# Editing an antibody Fv against CheY

The target is the chemotaxis protein CheY from Hyphomicrobiales: MPDELVTILYADDDEDILSVATLSLEMVGGFTVNTCRSGREAIEEARRLRPDLIMLDVMMPGMDGPTAMGKIKADPDLAGIPVILLTARVRGAEVGEYLTLGADGVIAKPFDPMRLSDEVRGIWARAKAGGPPADAP

The starting Fv is: VH: DVKLVESGGGLVKLGGSLKLSCAASGFNIGKSVMSWVRQTPEKRLELVATIILLTNSSYHPDTMKGRFTISRDNAKNTLYLQMSSLKSEDTALYYCARGMPELYVILGYWGQGTTLTVSS VL: DVVMTQTPLSLPVSLGDPASISCRSSQSLLRGNGKDNLHWYLQKPGQSPKLLIYKVSNRHSGVPDKFSGSGSGTDFTLKISRVEAEDQGVYFCSQIYKFDITFGGGTKLEIK

Predicted structure:
């Protein structure tokens, strides 16, 4: 039973963003990061890897992040894994919608590589504490 | 073939300013992680600054904060280090370095360095 | 801040003999992903530093297998099985944490 965040799966169709996020999460956070480039791949890799956390870009071709999140949360084997959505759109109504859809946190892009790991760890810890968030992250 | 050539070093008075250049070839700096590392007269190696050029995000150790600014000109494939409020302990050989492509911050490529001497 | 301490500072070695260099960090370098971010560089006389070993034990391209790295947590070792003239120089260990890079003070290896 892991009480710590070790493995992260991150899906984003932008290879440059994947590279920067991987650099940040591994070098600052000490996490093991697996990447993929679509929502469909994220579901497949989540089943294979059973990561401690799933991060999904909102805007991906084919299956977008919110749709992939819905399928992950509906799968009994994956539903317990916290999901963070990443978005360029940070208006409160849009963030609220993602949280209502079941996201455990929302991170604005562009993110600060120096702070991403702390933000991710905080969201994960709140999700594992077992309550719905009292406030948006 | 990755090549890094530093220039701009010289003799500067206490409190002065100087801008170092690093001309890069064999790769595109715009998608790289690059650093300035200095070697003191005592031969100690110290990080001066790192930049993630894709995001223009930079890191400076606390001892360097506020005095040194890392920047770039992508069209010239050149990295810069603007130094101000120079102190005697800034006397050093300044290297430009690039991270390995798959490991980013692990400095696999180094230039030959350019010398800064700060005098009273 | 992480302080890296190297011993010995000076290492005279007879040609063909083995050599061992120690690097100790002021705090554990062990990461959640099980990979210590500890690296070794060699600076030959008149040259810039060159990466020798990364992430404790991985030899960089072109580095002979006589160089090996080991260790975990706070204690790390670089071994050279048979020292040759071209191995002379200053060896530095280095660690990376949150984009900060710190170096040991160096070990000067000389053929005596």

The site combines a helical stretch of the target, from D16 to G29, with the turn and strand that follow (G30 to T32) and a neighbouring loop, P110 to M114. Numbering runs sequentially along each chain, without an antibody scheme, and heavy-chain or light-chain always means the binder. All structures and binding outcomes here come from prediction, not measurement.

At the start, heavy-chain CDR-H2 reaches target D16, V20, L23 and P113, while CDR-H3 lies against S19, L23 and M27. Light-chain CDR-L1 follows the backbone at the helix end, and CDR-L3 sits between helix and loop.

## Heavy-chain K31R

With the starting design as reference, predicted affinity following heavy-chain K31R decreases sharply. The lysine, in CDR-H1, forms a salt bridge with target D16. Arginine keeps the charge, but the variant cannot be placed on the target with confidence, so the contacts offer no explanation. The lysine stays.

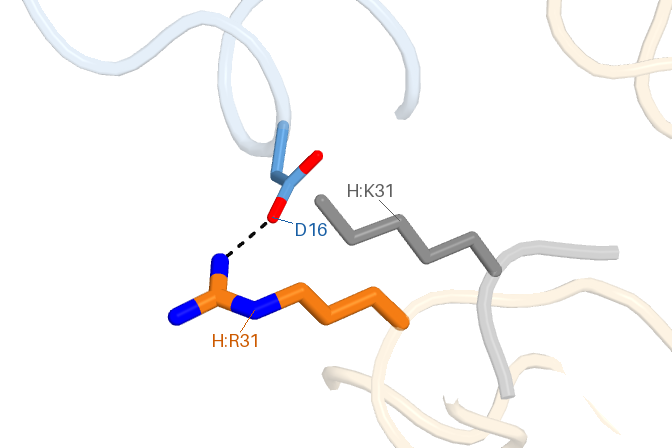
Heavy-chain K31R near target D16, with the old side chain gray, the new one orange and target residues blue. These views use one predicted model apiece and draw its polar contacts as dashes; some don't hold up in repeat predictions, and the text doesn't count them.

## Heavy-chain L54N + heavy-chain V105T + light-chain G32Y

Following these edits, the binder is expected to bind less tightly than the running best. Heavy-chain L54 rests against target D16 and V20, heavy-chain V105 against M27, and light-chain G32 only grazes V6 and G30. The variant has no reliable binding geometry. Making hydrophobic contacts polar could be costly, as could a ring in place of glycine, but the effects cannot be separated. None is kept.

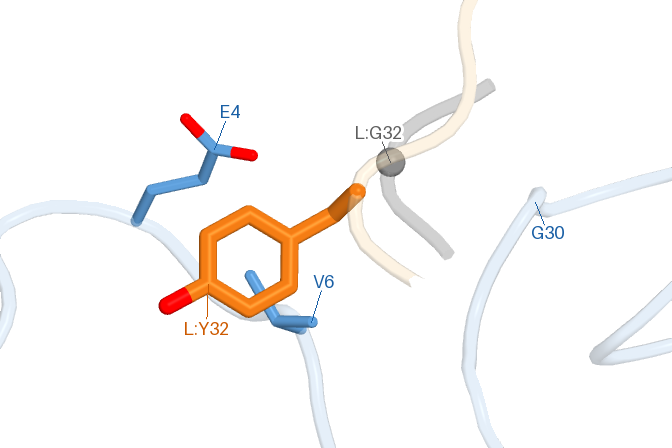
Light-chain G32Y with target E4, V6 and G30.

## Heavy-chain L54F

With heavy-chain L54F, predicted affinity improves. Phenylalanine keeps the leucine's contacts with target D16 and V20 and adds S19, so the broader ring probably covers this part of the helix better. The gain comes despite loss of the salt bridge from heavy-chain K31 to D16. This variant becomes the running best.

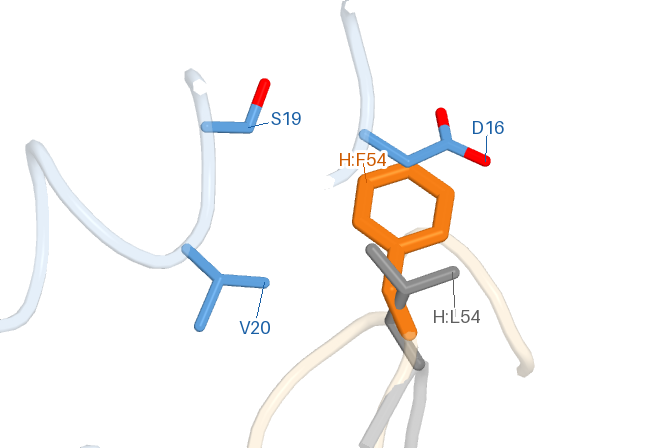
Heavy-chain L54F with target D16, S19 and V20.

## Light-chain F99N

Light-chain F99N appears, in the model, to impair binding severely. This CDR-L3 phenylalanine sits among target L23, M27, V28 and M114, bridging helix and loop. With asparagine, no trustworthy complex emerges. A small amide is presumably a poor partner for such a greasy patch, and the phenylalanine stays.

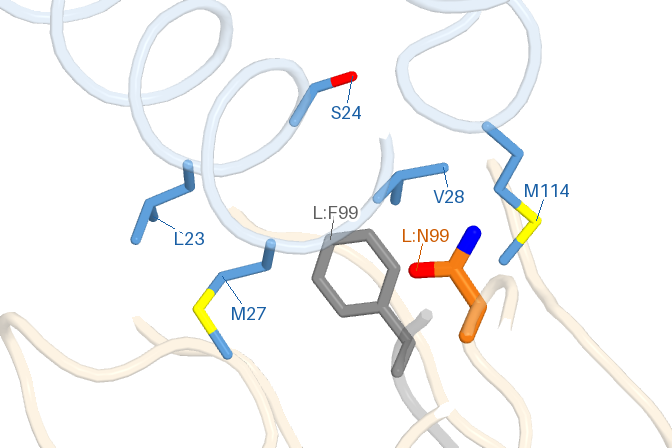
Light-chain F99N with target L23, S24, M27, V28 and M114.

## Light-chain K98G

Computed affinity following light-chain K98G increases relative to the running best. The lysine leans on target V28, whereas glycine makes a backbone-to-backbone hydrogen bond with M27. Removing the side chain may let CDR-L3 approach or flex enough to form that bond. Meanwhile, heavy-chain I52 gains contact with target M114, and light-chain F99 loses M27. The edit is carried forward alongside heavy-chain L54F.

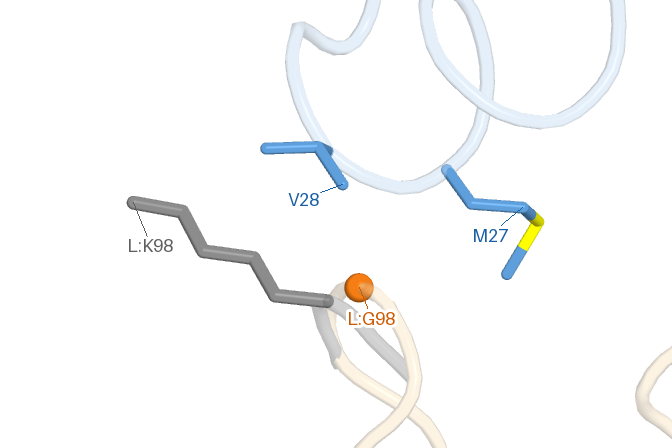
Light-chain K98G with target M27 and V28.

## Heavy-chain S57Y

Following heavy-chain S57Y, the binder is predicted to bind about as tightly as the running best. Serine touches target P113, while tyrosine spreads across F111, D112 and P113. Light-chain F99 also picks up P113. A ring against proline is reasonable chemistry, but the wider footprint brings no clear benefit here, and the running best is unchanged.

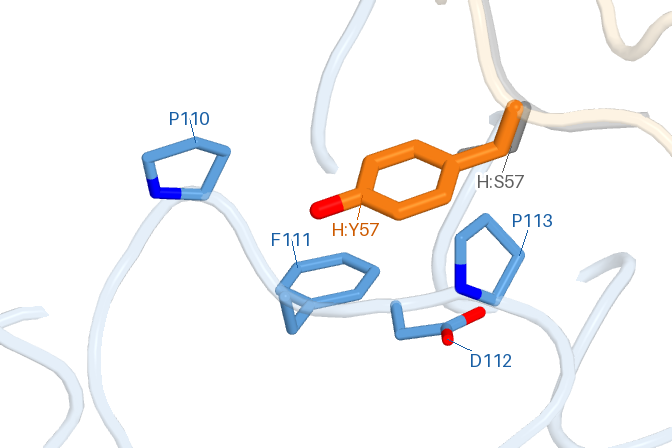
Heavy-chain S57Y with target P110, F111, D112 and P113.

## Heavy-chain S57Y + heavy-chain L107M + light-chain R31L

With these edits, predicted affinity worsens greatly. Light-chain R31 hydrogen-bonds to the backbone of target M27 and V28 and lies against G30. Arginine suits the exposed carbonyls at a helix end; leucine has no side-chain donor and merely brushes E26 and G30.

Heavy-chain Y57 now reaches only P113, and heavy-chain position 107 makes no lasting target contact with either side chain. Heavy-chain I52 loses P113 and M114, and heavy-chain Y59 loses M114. Removing the arginine is a plausible cause, though this variant does not isolate it. The set is dropped.

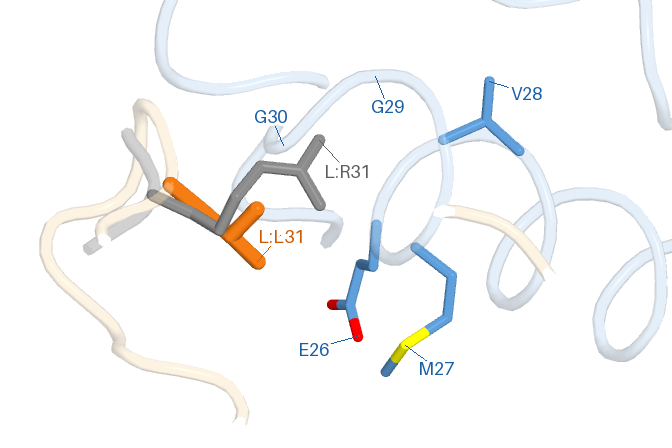
Light-chain R31L with target E26, M27, V28, G29 and G30.

## Heavy-chain I52M

Heavy-chain I52M appears to impair predicted binding heavily. Isoleucine fits against target P113 and M114, while the methionine variant yields no dependable placement. Both are hydrophobic, so the compact, branched shape may be what matters. Isoleucine is retained.

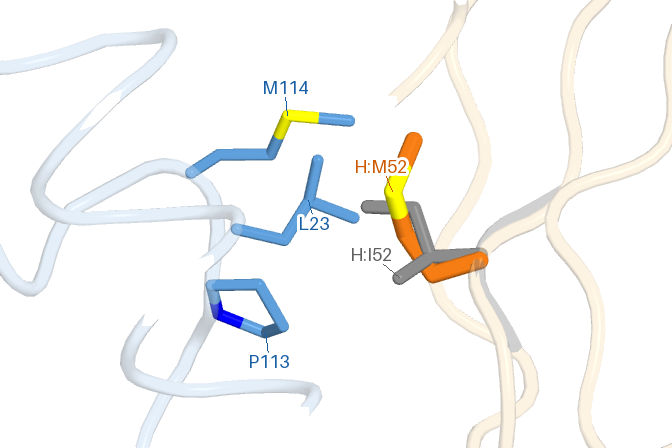
Heavy-chain I52M with target L23, P113 and M114.

## Light-chain N37Q

Modelled affinity following light-chain N37Q is roughly maintained. Asparagine scarcely reaches target M27, and the longer glutamine settles against it. Fuller contact between a polar side chain and methionine seems to be worth little, and the edit is not taken up.

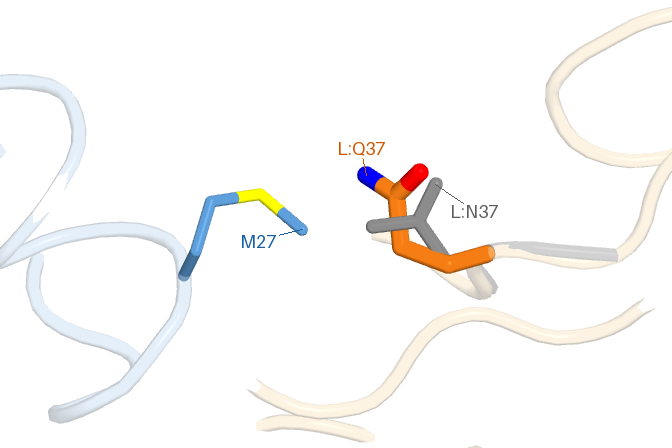
Light-chain N37Q with target M27.

## Light-chain F99Q

Following light-chain F99Q, the binder is expected to bind far less tightly. In the running best, the ring contacts target L23, V28 and M114. Glutamine, like asparagine, leaves the binding geometry uncertain. Extra length does not rescue an amide, which suggests a need for hydrophobic bulk. Phenylalanine stays.

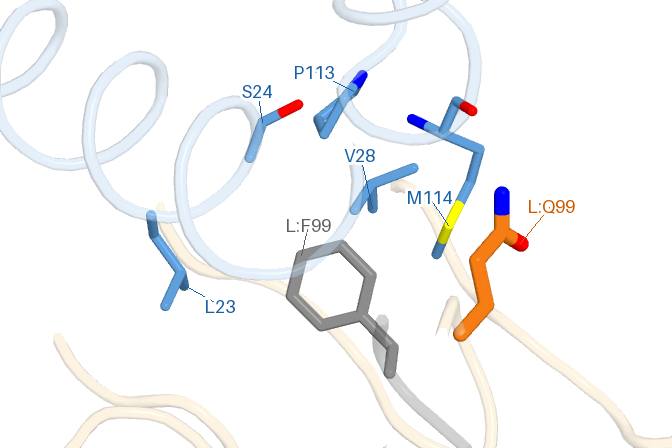
Light-chain F99Q, laid onto the earlier design's pose, with target L23, S24, V28, P113 and M114.

## Heavy-chain V105Y

With heavy-chain V105Y, computed affinity worsens. Valine and tyrosine both contact target L23 and M27, and heavy-chain Y104 gains contact with S19, so lost contacts do not explain the result. Perhaps the spot suits a small nonpolar side chain better than a large phenol. Valine is kept.

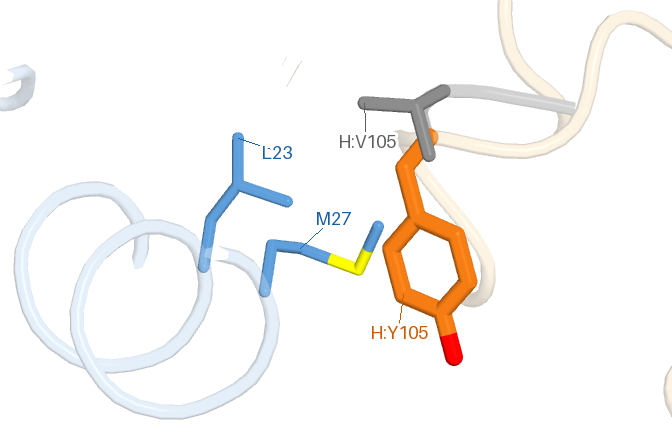
Heavy-chain V105Y with target L23 and M27.

## Light-chain G32A

Light-chain G32A appears to have essentially no effect on predicted binding. Glycine skims target G30, and alanine skims V6 and G30. There seems to be room for a methyl group at this edge, but little for it to do. The running best keeps glycine.

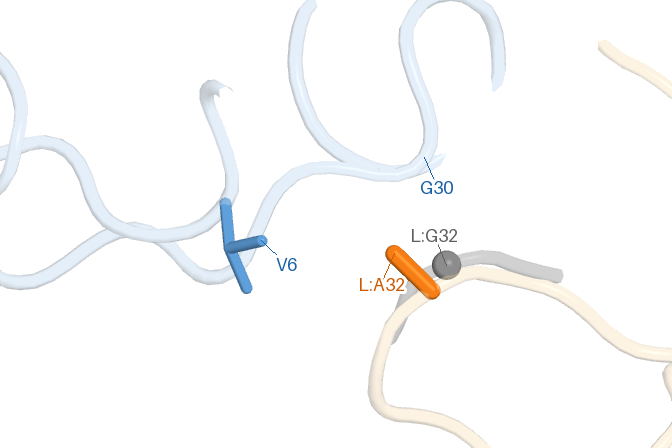
Light-chain G32A with target V6 and G30.

## Heavy-chain L53G + light-chain G32Q + light-chain I96F

Against the running best, predicted affinity following these edits decreases steeply. Heavy-chain L53 lies against target V20, which glycine hardly reaches. Light-chain Q32 adds a hydrogen bond to the G29 backbone and closer contact with G30, and light-chain position 96 meets M27 with either side chain.

The heavy-chain K31 salt bridge to D16 returns, heavy-chain I52 gains L23, and heavy-chain Y104 gains M27. These additions make the outcome hard to read from contacts. Uncovering V20 or loosening CDR-H2 may contribute, but no edit can be singled out, and none is kept.

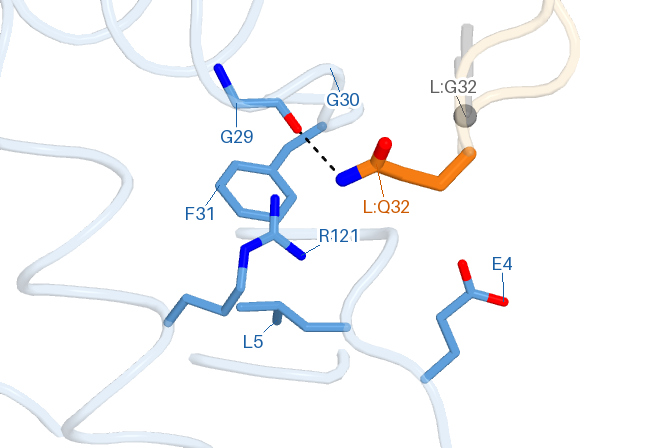
Light-chain G32Q with target E4, L5, G29, G30, F31 and R121.

## Heavy-chain S57Y + heavy-chain M100L + heavy-chain Y104P

Following these edits, the binder is predicted to bind more tightly than the running best. Heavy-chain Y57 again covers target F111, D112 and P113. In CDR-H3, P104 keeps the tyrosine's contact with L23, and neither methionine nor leucine at position 100 consistently touches the target.

Since S57Y alone is about neutral, the gain probably involves the CDR-H3 edits, separately or in combination with it. Proline might stiffen that loop in a useful shape, though the contacts cannot show this. All three edits are carried forward.

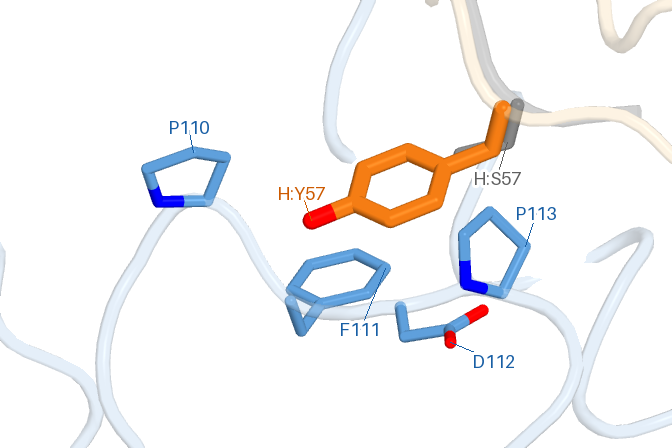
Heavy-chain S57Y with target P110, F111, D112 and P113.

## The resulting design

The best design overall carries heavy-chain L54F + S57Y + M100L + Y104P and light-chain K98G. It is predicted to bind far better than the start, with a confidently modelled interface.

Its sequence is: VH: DVKLVESGGGLVKLGGSLKLSCAASGFNIGKSVMSWVRQTPEKRLELVATIILFTNYSYHPDTMKGRFTISRDNAKNTLYLQMSSLKSEDTALYYCARGLPELPVILGYWGQGTTLTVSS VL: DVVMTQTPLSLPVSLGDPASISCRSSQSLLRGNGKDNLHWYLQKPGQSPKLLIYKVSNRHSGVPDKFSGSGSGTDFTLKISRVEAEDQGVYFCSQIYGFDITFGGGTKLEIK

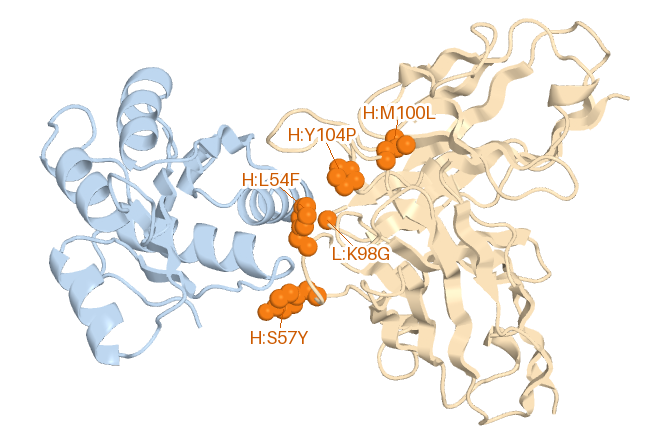
The whole final complex, with the target pale blue, the binder pale orange and side chains that differ from the start as orange spheres.

## What this target wants

The predictions favor hydrophobic coverage of the helix and adjacent loop. Light-chain position 99 wants a large nonpolar side chain, here phenylalanine, against target L23, V28 and M114. Heavy-chain 54 prefers phenylalanine to leucine over D16, S19 and V20. Compact, branched residues suit heavy-chain 52, against P113 and M114, and heavy-chain 105, against L23 and M27. Heavy-chain Y57, L100 and P104 are supported as a set.

At the helix end, the models favor hydrogen bonds to the target backbone. Light-chain G98 bonds to M27, light-chain R31 to M27 and V28, and light-chain N33 to G30 and F31. Only the glycine's benefit is tested in isolation.

The predictions argue against amides at light-chain 99, tyrosine at heavy-chain 105, and even the conservative-looking heavy-chain I52M and K31R. Larger residues at light-chain 32 and leucine at light-chain 31 deserve caution, though they appear only in combinations. Added contacts, including a salt bridge to target D16, do not by themselves promise tighter predicted binding.